# Antibody Fv substitutions against a Chloroflexota nucleotidyltransferase domain protein

The target is a nucleotidyltransferase domain-containing protein from Chloroflexota: MKNCSLSAAMDEQAIVQNIRREERKRQQLLEKRIEAAWREVEILKTRFLEIDPALRKILLFGSLGKKQVRSTNFDIDLAVKCSPDKYLQLVGVALDSDFKVDVVDLTTVNQNFRQFILQDSAVIYEQR

The starting Fv, numbered sequentially along each chain: VH: QVQLVESGGGVVQPGRSLRLSCAASGFTVGDHKMHWVRQAPGKGLEWVAVIFAGDSDTSYIESVKGRFTISRDNSKNTLYLQMNSLRVEDTAVYYCALNGSSSNPQLGNWGQGTLVTVSS VL: DVVMTQSPLSLAVTLGQPASISCRSTQSPLEIAGINNLNWFQQRPGQSPRRLIYKSSNRASGVPDRFSGSESGTDFTLKISRVEAEDVGLYYCMQKGKYQLTFGQGTKVEIK

Backbone model:
């Protein structure tokens, strides 16, 4: 019966240690990107409220909103309930972001998508 | 202060490859949308490629799709342009560019450029 | 696709006199009504481009106040109130899109 040699066991341990080290580096980078994305969300909120002081709601949905980000290639997905004549201006602000930002009008999306957004989103802003 | 320094340009024959580098200081390259822009001798400015913050997406001008790849190494704070299957019409000065955003409107800087000459 | 058209393509100006460069975008006014992503760049002879104006009317750091920008719909204007010798060079408008940067053809400014 063939047994694993000491040299083979040490090689496997070195491989596992290297994999774990690279995973820690990847997780640290991911955390920094998530933090930067949340700062961008706060900036977008401020800009949106400057454009539409009557803004009713901003929701963050998608992987970032659900806190299920697994890689750095995520989008910022925002749903808004805003003044109808201001929606395109909010989209314009999002287009100027360093991040890939999508903005949807919560009142015009279909019912299934609205339920998806409402179910697992973070509330960024809601008017009292 | 913000600084962008391009390197890796040179003279190459058609069909060959080059990799351009853009070393950045004064900001974190991975937090920003960054571009490559080129200028053929005596011609205007032409956008080449973009990479979004967090490397979430990239895009290219049609004439370089499938041949050029924009990327970055956050540990070296450096942006790259890998240019394969080079053509004579790719001859230009290549600039890396940071063009500001809603969150950082003052942060808009271009490098000094690096010349790529493709000739037989 | 966005097209940026500059006029004039060449401009000869007497020192101390005003200069005006126009840029027109084919992008829908509704898509740009809420935020202006138009920039103006200066490229002096033998140098790289330098940002003068961002978001249509904001001067970048270190840019003299003789440079100003304005907008009306899809029409954009760069003005130099009093042209100086150092203002010789190429001027480009550029509109930031989601993905690409779109440049005008450039305007060469010379001193008469």
């Amino acid at each position: 019966m063939k047994n694993c040699s000491l040299s083979a066991a040490m090689d496997e341990q070195a491989i596992v240690q290297n994999i774990r080290r690279e995973e820690r580096k990847r997780q640290q980078l991911l955390e920094k990107r998530i933090e930067a994305a949340w700062r961008e969300v706060e900036i977008l909120k401020t800009r949106f409220l400057e454009i539409d002081p009557a803004l009713r709601k901003i929701l963050l949905f998608g992987s970032l909103g659900k806190k299920q980000v697994r890689s750095t290639n995520f989008d910022i997905d925002l749903a808004v309930k805003c003044s109808p004549d201001k929606y395109l201006q909010l989209v314009g602000v999002a287009l100027d972001s360093d991040f890939k930002v999508d903005v949807v009008d919560l009142t015009t999306v279909n019912q299934n998508f609205r339920q998806f957004i409402l179910q697992d989103s973070a509330v960024i802003y809601e008017q009292r | 202060q913000v600084q962008l320094v391009e390197s890796g340009g040179g003279v190459v024959q058609p069909g060959r490859s080059l990799r351009l580098s853009c070393a950045a200081s004064g900001f974190t390259v991975g937090d920003h949308k960054m571009h490559w822009v080129r200028q053929a001798p005596g011609k205007g400015l032409e956008w080449v490629a973009v990479i979004f913050a967090g490397d979430s997406d990239t895009s290219y001008i049609e004439s370089v799709k499938g041949r050029f790849t924009i990327s970055r190494d956050n540990s070296k704070n450096t942006l790259y342009l890998q240019m394969n299957s080079l053509r004579v019409e790719d001859t230009a000065v290549y600039y890396c560019a940071l063009n500001g955003s809603s969150s950082n409107p003052q942060l808009g800087n271009w490098g000094q450029g690096t010349l790529v000459t493709v000739s037989s | 696709d966005v097209v940026m058209t500059q006029s004039p393509l060449s401009l000869a100006v007497t020192l101390g006199q005003p200069a005006s460069i126009s840029c027109r975008s084919t992008q829908s006014p509704l898509e740009i009504a809420g935020i202006n992503n138009l920039n103006w760049f200066q490229q002096r002879p033998g140098q790289s481009p330098r940002r003068l104006i961002y978001k249509s009317s904001n001067r970048a750091s270190g840019v003299p106040d003789r440079f100003s920008g304005s907008e009306s719909g899809t029409d954009f204007t760069l003005k130099i109130s009093r042209v100086e010798a150092e203002d010789v060079g190429l001027y480009y408008c550029m509109q930031k899109g989601k993905y690409q940067l779109t440049f005008g053809q450039g305007t060469k400014v010379e001193i008469k």

Every structure and effect described here is predicted, with no binding measurements behind it.

## The heavy-chain loops and the light-chain edge

Quick pass on heavy-chain Gly30→Arg + Asp57→Phe + light-chain Gly34→Pro + Ile35→Asp: predicted binding suffers badly, so the starting Fv remains the working design. The complex cannot be modelled reliably, leaving only the old contacts as clues. Heavy-chain Asp57 can no longer supply its salt bridge to target Lys100, and a charge replaces light-chain Ile35 beside hydrophobic target Val93.

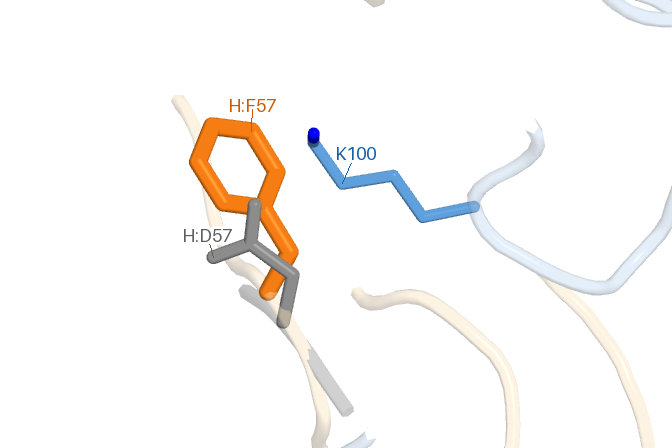
Heavy-chain Asp57→Phe near target Lys100, with the old side chain gray, the new one orange and target residues blue. Here and below, any dashes link polar atoms that lie close in one sampled model; the discussion ignores those that don't recur across predictions.

Let's talk about heavy-chain Gly30→Trp + Ala53→Phe + light-chain Lys98→Tyr. This variant is predicted to hurt binding and is dropped. Heavy-chain Trp30 gains contact with target Leu29, Arg33 and Thr72, but Phe53 loses the backbone hydrogen bond that alanine makes with target Asp98. A large ring may hold that backbone too far away. The light-chain substitution also removes a salt bridge to target Asp102.

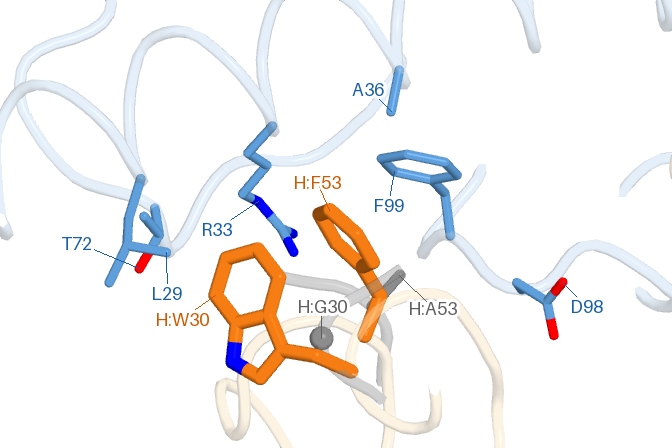
Heavy-chain Ala53→Phe + Gly30→Trp with target Leu29, Arg33, Thr72, Asp98 and Phe99.

Heavy-chain Lys33→His + Ser56→Asp + Ser101→Asn + Ser102→Gly renders the binder much less potent in the prediction, and no dependable complex emerges. In the working design, which stays, heavy-chain Lys33, Ser101 and Ser102 all hydrogen-bond to the target's Asp96–Asp98 stretch. Changing them together plausibly unsettles that network.

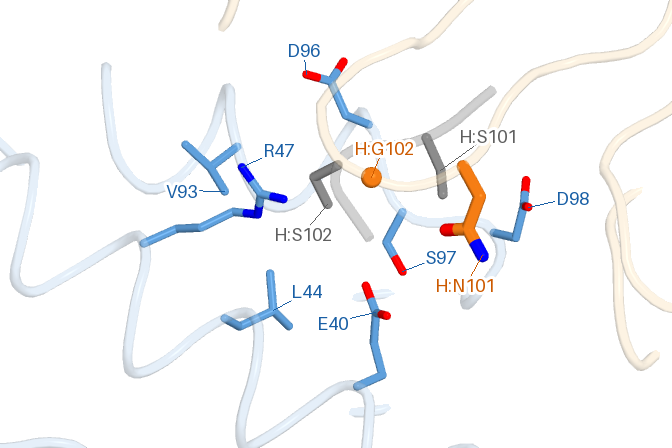
Heavy-chain Ser102→Gly + Ser101→Asn with target Arg47, Asp96, Ser97 and Asp98.

When heavy-chain Ser103→Arg + light-chain Gly34→Val + Lys98→Ile is applied, modelled contact with the target weakens, so it is not kept. Heavy-chain Arg103 turns a hydrogen bond with target Glu40 into a salt bridge, but approaches target Arg39, where repulsion could offset the gain. Light-chain Val34 settles against target Leu88 and Gln89, while Ile98 gives up lysine's salt bridge to target Asp102.

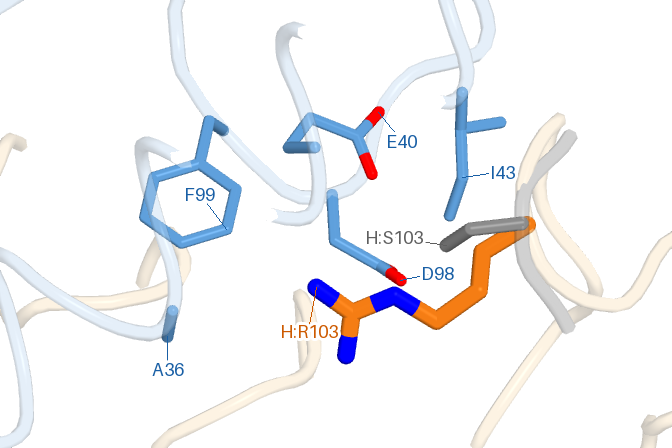
Heavy-chain Ser103→Arg with target Ala36, Glu40 and Ile43.

Seemingly, the heavy-chain His32→Phe + Ser56→Gly + Gly100→Thr + Ser103→Arg variant has far lower predicted affinity than the working design, and it is discarded. Its placement is too uncertain to read new contacts. Phenylalanine cannot reproduce the hydrogen bond from heavy-chain His32 to target Asp98, which is one possible cause.

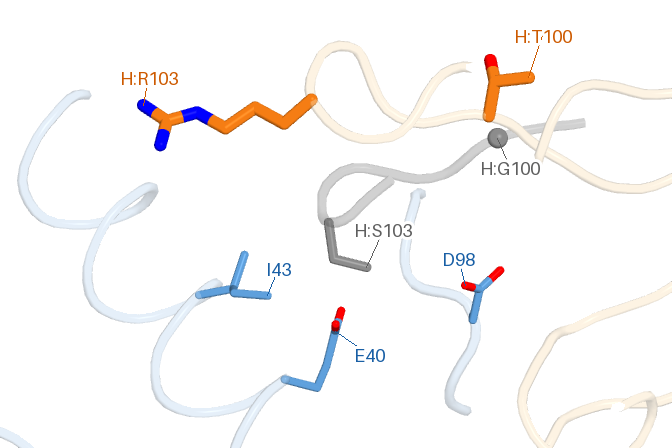
Heavy-chain Ser103→Arg + Gly100→Thr, overlaid on the earlier design's pose, with target Glu40, Ile43 and Asp98.

## Around the target's Leu95–Lys100 stretch

Quick pass on heavy-chain Phe52→Trp + Ala53→Val + light-chain Lys96→Arg: it seems to help predicted binding and becomes the working design. Heavy-chain Trp52 offers a broader ring to the same target residues, Phe99 and Lys100, and Val53 keeps the backbone bond to target Asp98. Light-chain Arg96 retains the salt bridge to target Asp96 and also reaches target Leu95 and the Gly92 backbone, a good use of its long, donor-rich side chain. The Fv shifts position too, so credit is hard to assign.

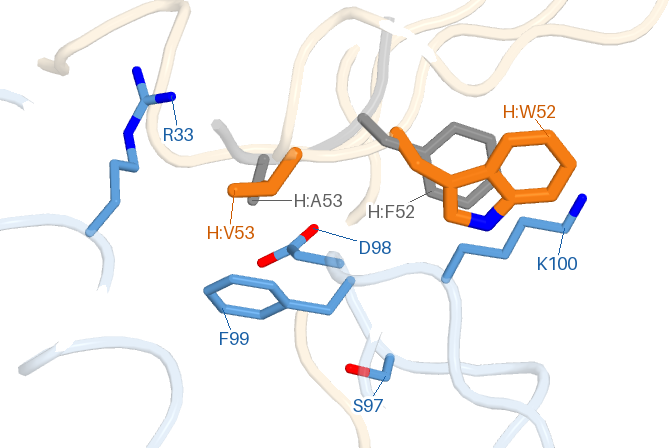
Heavy-chain Ala53→Val + Phe52→Trp with target Asp98, Phe99 and Lys100.

Let's talk about heavy-chain Gly30→Ser + Asn99→His + light-chain Arg96→Lys. It hurts binding in the model and is left behind. Heavy-chain Ser30 adds a hydrogen bond to target Arg33, but His99 loses asparagine's bonds to target Asp98 and the Asp96 backbone. Light-chain Lys96 still pairs with target Asp96, trading a backbone bond at target Gly92 for one at Leu95. Losing the asparagine looks the likelier cost.

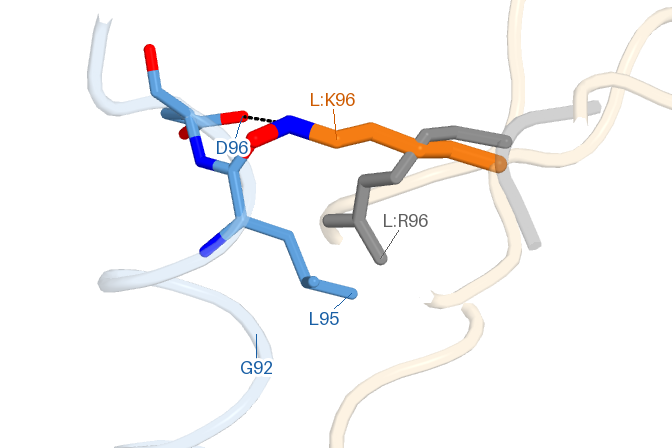
Light-chain Arg96→Lys with target Gly92, Leu95 and Asp96.

Heavy-chain Val53→Ala + Ser102→Val + light-chain Ile32→Ser + Lys98→Leu makes the binder more potent by prediction, and all four substitutions carry forward. Heavy-chain Val102 exchanges a hydrogen bond to target Arg47 for packing against target Arg47, Val93, Asp96 and Ser97, suggesting a niche suited to a small nonpolar group. Heavy-chain Ala53 keeps valine's contacts, and neighbouring Gly54 gains backbone bonds to target Thr72 and Asn73. Both new light-chain residues only graze the target.

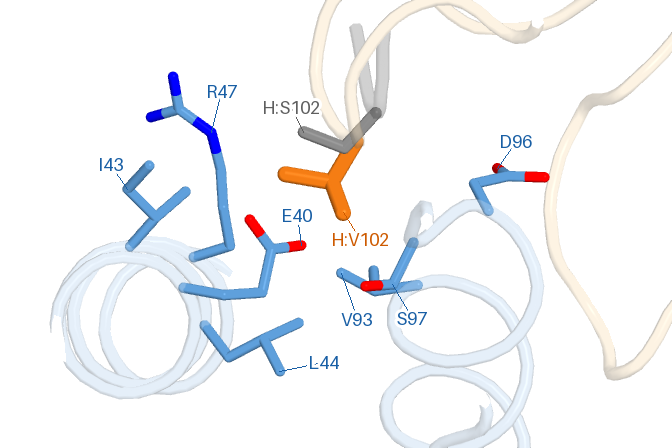
Heavy-chain Ser102→Val with target Arg47, Val93, Asp96 and Ser97.

When heavy-chain Gly30→Glu + Lys33→Tyr + Ala53→Tyr + Asp57→Val is applied, binding is expected to weaken sharply, and the working design stands. No trustworthy complex is obtained. The variant removes heavy-chain Lys33's bonds to the target backbone at Leu95 and Ser97, along with Asp57's salt bridge to target Lys100. It also puts another ring at heavy-chain 53, where space may be short.

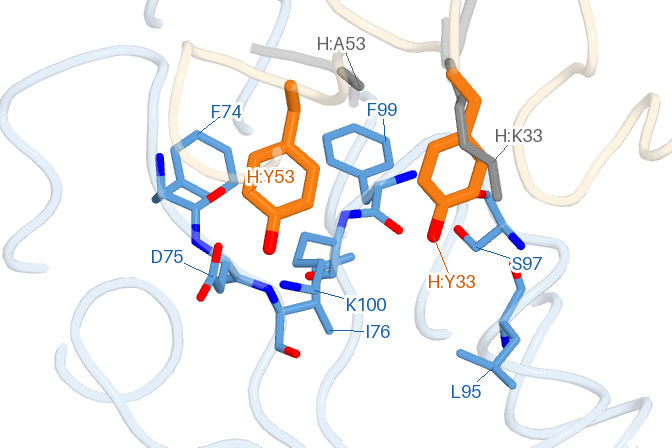
Heavy-chain Ala53→Tyr + Lys33→Tyr, overlaid on the earlier design's pose, with target Leu95, Ser97, Phe99 and Lys100.

Seemingly, the heavy-chain Thr28→Asp + Asp31→Gln + Asn99→Tyr variant has lower computed affinity than the working design, so it goes no further. Heavy-chain Gln31 still touches target Arg33 but lacks the charge for a salt bridge, and Asp28 only brushes target Lys32. Heavy-chain Tyr99 loses the bonds to target Asp96 and Asp98, as histidine does, suggesting that asparagine's compact amide fits especially well.

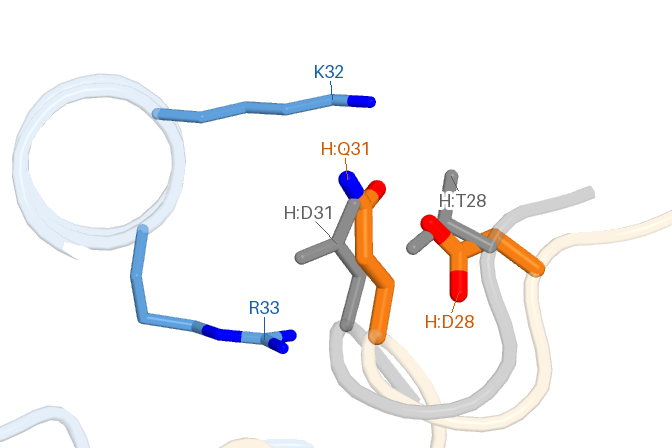
Heavy-chain Asp31→Gln + Thr28→Asp with target Lys32 and Arg33.

Quick pass on heavy-chain His32→Thr + Trp52→Phe + light-chain Leu98→Ile: it appears to hurt predicted binding and is set aside. Heavy-chain Thr32 seems too short to keep histidine's hydrogen bond to target Asp98, and Asn99's bond to that residue disappears too. Heavy-chain Phe52 still meets target Phe99 and Lys100. Light-chain Ile98 sits closer against target Leu95, apparently without compensating.

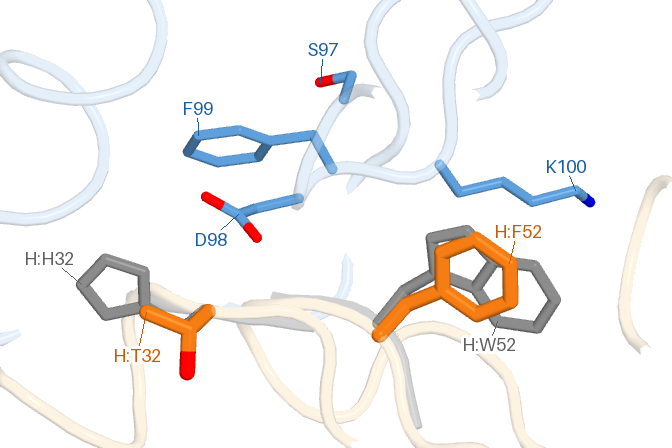
Heavy-chain Trp52→Phe + His32→Thr with target Ser97, Asp98, Phe99 and Lys100.

## The heavy-chain CDRs, target Asp98 and the Ile43–Glu50 helix face

Let's talk about heavy-chain His32→Arg + Ser103→Tyr + light-chain Tyr99→Asp. It is predicted to help binding and becomes the working design. Heavy-chain Arg32 turns a hydrogen bond to target Asp98 into a salt bridge. Where heavy-chain Ser103 only skims target Arg47, tyrosine lies along target Ile43, Arg47 and Glu50 and hydrogen-bonds to Glu50. A ring with a polar tip suits this mix of hydrocarbon and charge. Heavy-chain Thr28 also gains a bond to target Lys32, while light-chain 99 has no persistent contact before or after.

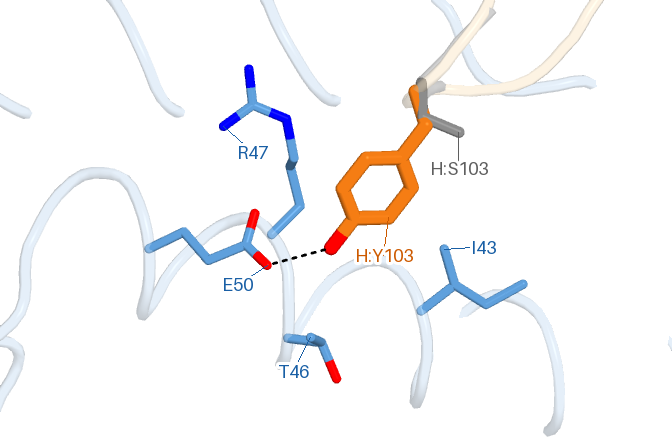
Heavy-chain Ser103→Tyr with target Ile43, Thr46, Arg47 and Glu50.

Heavy-chain Arg32→His + Asn99→His + Val102→Thr + light-chain Arg96→Lys leaves the binder far less potent in the model, and it is not adopted. Heavy-chain His32 reduces the salt bridge with target Asp98 to a hydrogen bond, and His99 again loses asparagine's bonds. Heavy-chain Thr102, valine-shaped but polar, loses the packing against target Val93, Asp96 and Ser97. Light-chain Lys96 keeps only its salt bridge, and the Fv shifts. Several neighbouring supports appear to loosen together.

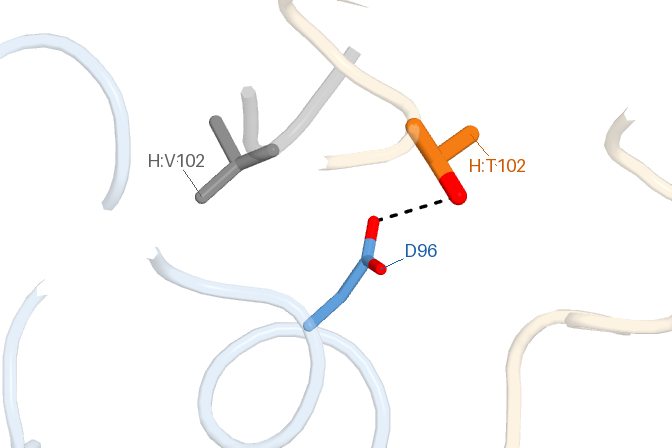
Heavy-chain Val102→Thr beside target Asp96, with the old binder overlaid on the new pose.

When heavy-chain Arg32→Tyr + Trp52→His + Gly54→Trp + light-chain Pro29→Tyr is applied, predicted binding weakens greatly, so the working design is unchanged. Heavy-chain Tyr32 touches target Asp98 without a salt bridge, while His52 keeps tryptophan's partners with a smaller ring. Heavy-chain Trp54 reaches target Arg33, Ala36 and Phe99 but loses glycine's backbone bond to target Asn73, perhaps because its bulk displaces the loop. Light-chain Tyr29 finds no stable partner.

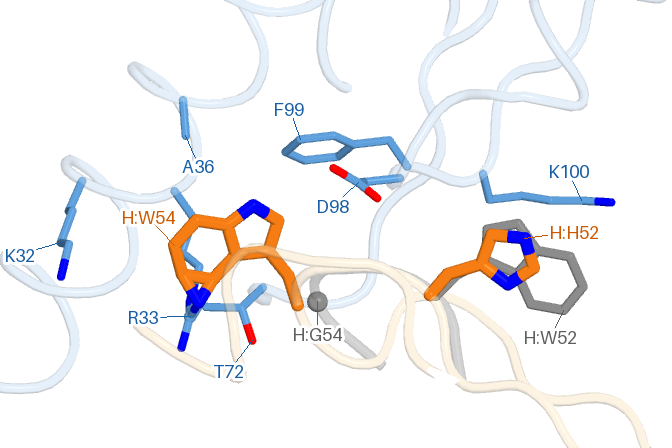
Heavy-chain Gly54→Trp + Trp52→His with target Arg33, Ala36, Phe99 and Lys100.

Seemingly, the heavy-chain Lys33→Arg + Ser56→Asp + Ser101→His variant has much lower predicted affinity than the working design, and it is dropped. The substituted residues' own contacts explain little: heavy-chain Arg33 preserves lysine's interactions, Asp56 adds a hydrogen bond to target Asn73, and His101 makes only glancing contacts. The cost may be indirect. Heavy-chain Asn99 and Gln106 lose bonds to target Asp98 and Asp96 respectively, while heavy-chain Asp57 nears like-charged target Asp75, and heavy-chain Arg72 nears target Arg33.

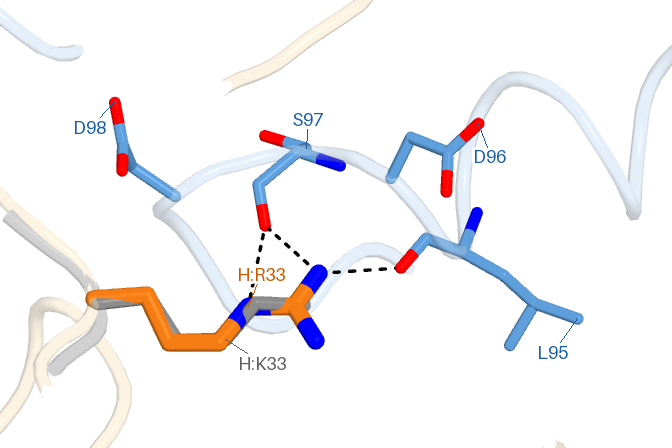
Heavy-chain Lys33→Arg with target Leu95, Asp96, Ser97 and Asp98.

Quick pass on heavy-chain Trp52→Gln + Ser56→Tyr + Tyr103→Asp + light-chain Leu98→Val: predicted binding falls steeply, and none is kept. Heavy-chain Gln52 loses hold of target Phe99 and Lys100, which every ring modelled there contacts, and Ala53's backbone bond to target Asp98 goes too. Heavy-chain Tyr56 leaves target Asn73, and Asp103 retains only target Ile43. Light-chain 98 stays marginal. Losing both aromatic contacts is a plausible explanation.

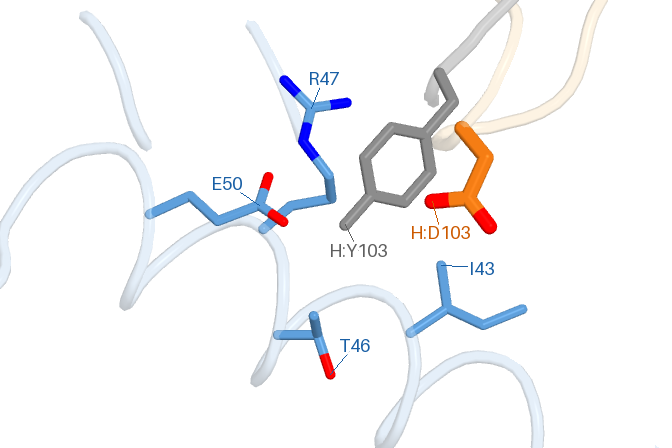
Heavy-chain Tyr103→Asp with target Ile43, Thr46, Arg47 and Glu50.

Let's talk about heavy-chain Val102→Pro + Tyr103→Ile + light-chain Arg96→Asn. It is predicted to hurt binding and is not carried forward. Heavy-chain Pro102 gains a backbone bond to target Arg47 but loses valine's packing. Heavy-chain Ile103 falls out of steady contact, suggesting that hydrophobicity alone cannot replace tyrosine's reach and hydroxyl. Light-chain Asn96, short and neutral, forfeits the salt bridge to target Asp96.

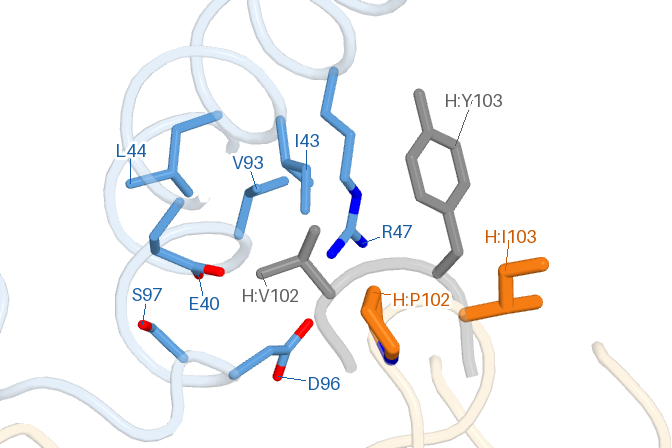
Heavy-chain Val102→Pro + Tyr103→Ile with target Ile43, Arg47, Val93, Asp96 and Ser97.

## The whole interface

The best design overall combines heavy-chain His32→Arg + Phe52→Trp + Ser102→Val + Ser103→Tyr with light-chain Ile32→Ser + Lys96→Arg + Lys98→Leu + Tyr99→Asp. It is predicted to bind far better than the starting Fv, with a confidently modelled interface.

Its sequence: VH: QVQLVESGGGVVQPGRSLRLSCAASGFTVGDRKMHWVRQAPGKGLEWVAVIWAGDSDTSYIESVKGRFTISRDNSKNTLYLQMNSLRVEDTAVYYCALNGSVYNPQLGNWGQGTLVTVSS VL: DVVMTQSPLSLAVTLGQPASISCRSTQSPLESAGINNLNWFQQRPGQSPRRLIYKSSNRASGVPDRFSGSESGTDFTLKISRVEAEDVGLYYCMQRGLDQLTFGQGTKVEIK

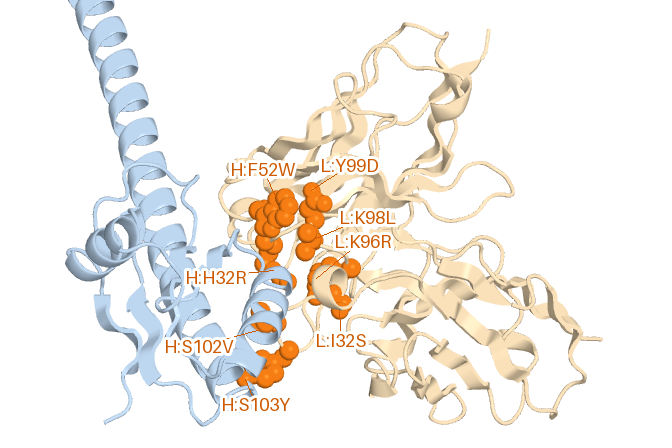
The final complex, with the target pale blue, the binder pale orange and side chains that differ from the start as orange spheres.

Substitutions always come in groups here, so each positional preference is an inference. The predictions favor a binder centred on target Leu95–Lys100. Arginines at heavy-chain 32 and light-chain 96 pair with target Asp98 and Asp96 respectively, supported by hydrogen bonds from heavy-chain Lys33, Asn99 and Gln106. Heavy-chain Asp31 and Asp57 supply the opposite charge for target Arg33 and Lys100.

For packing, they favor tryptophan at heavy-chain 52 against target Phe99 and Lys100, valine at heavy-chain 102 beside target Val93, and tyrosine at heavy-chain 103 along the Ile43–Glu50 helix face. Small residues at heavy-chain 53 (alanine or valine) and 54 (glycine) appear to leave room for backbone hydrogen bonds.

The predictions disfavor rings at heavy-chain 53, 54 or 99, replacing heavy-chain Lys33, removing the central salt bridges, and bringing like charges together. Extra contact from a bigger side chain seems most useful when the existing hydrogen bonds around target Asp96 and Asp98 survive.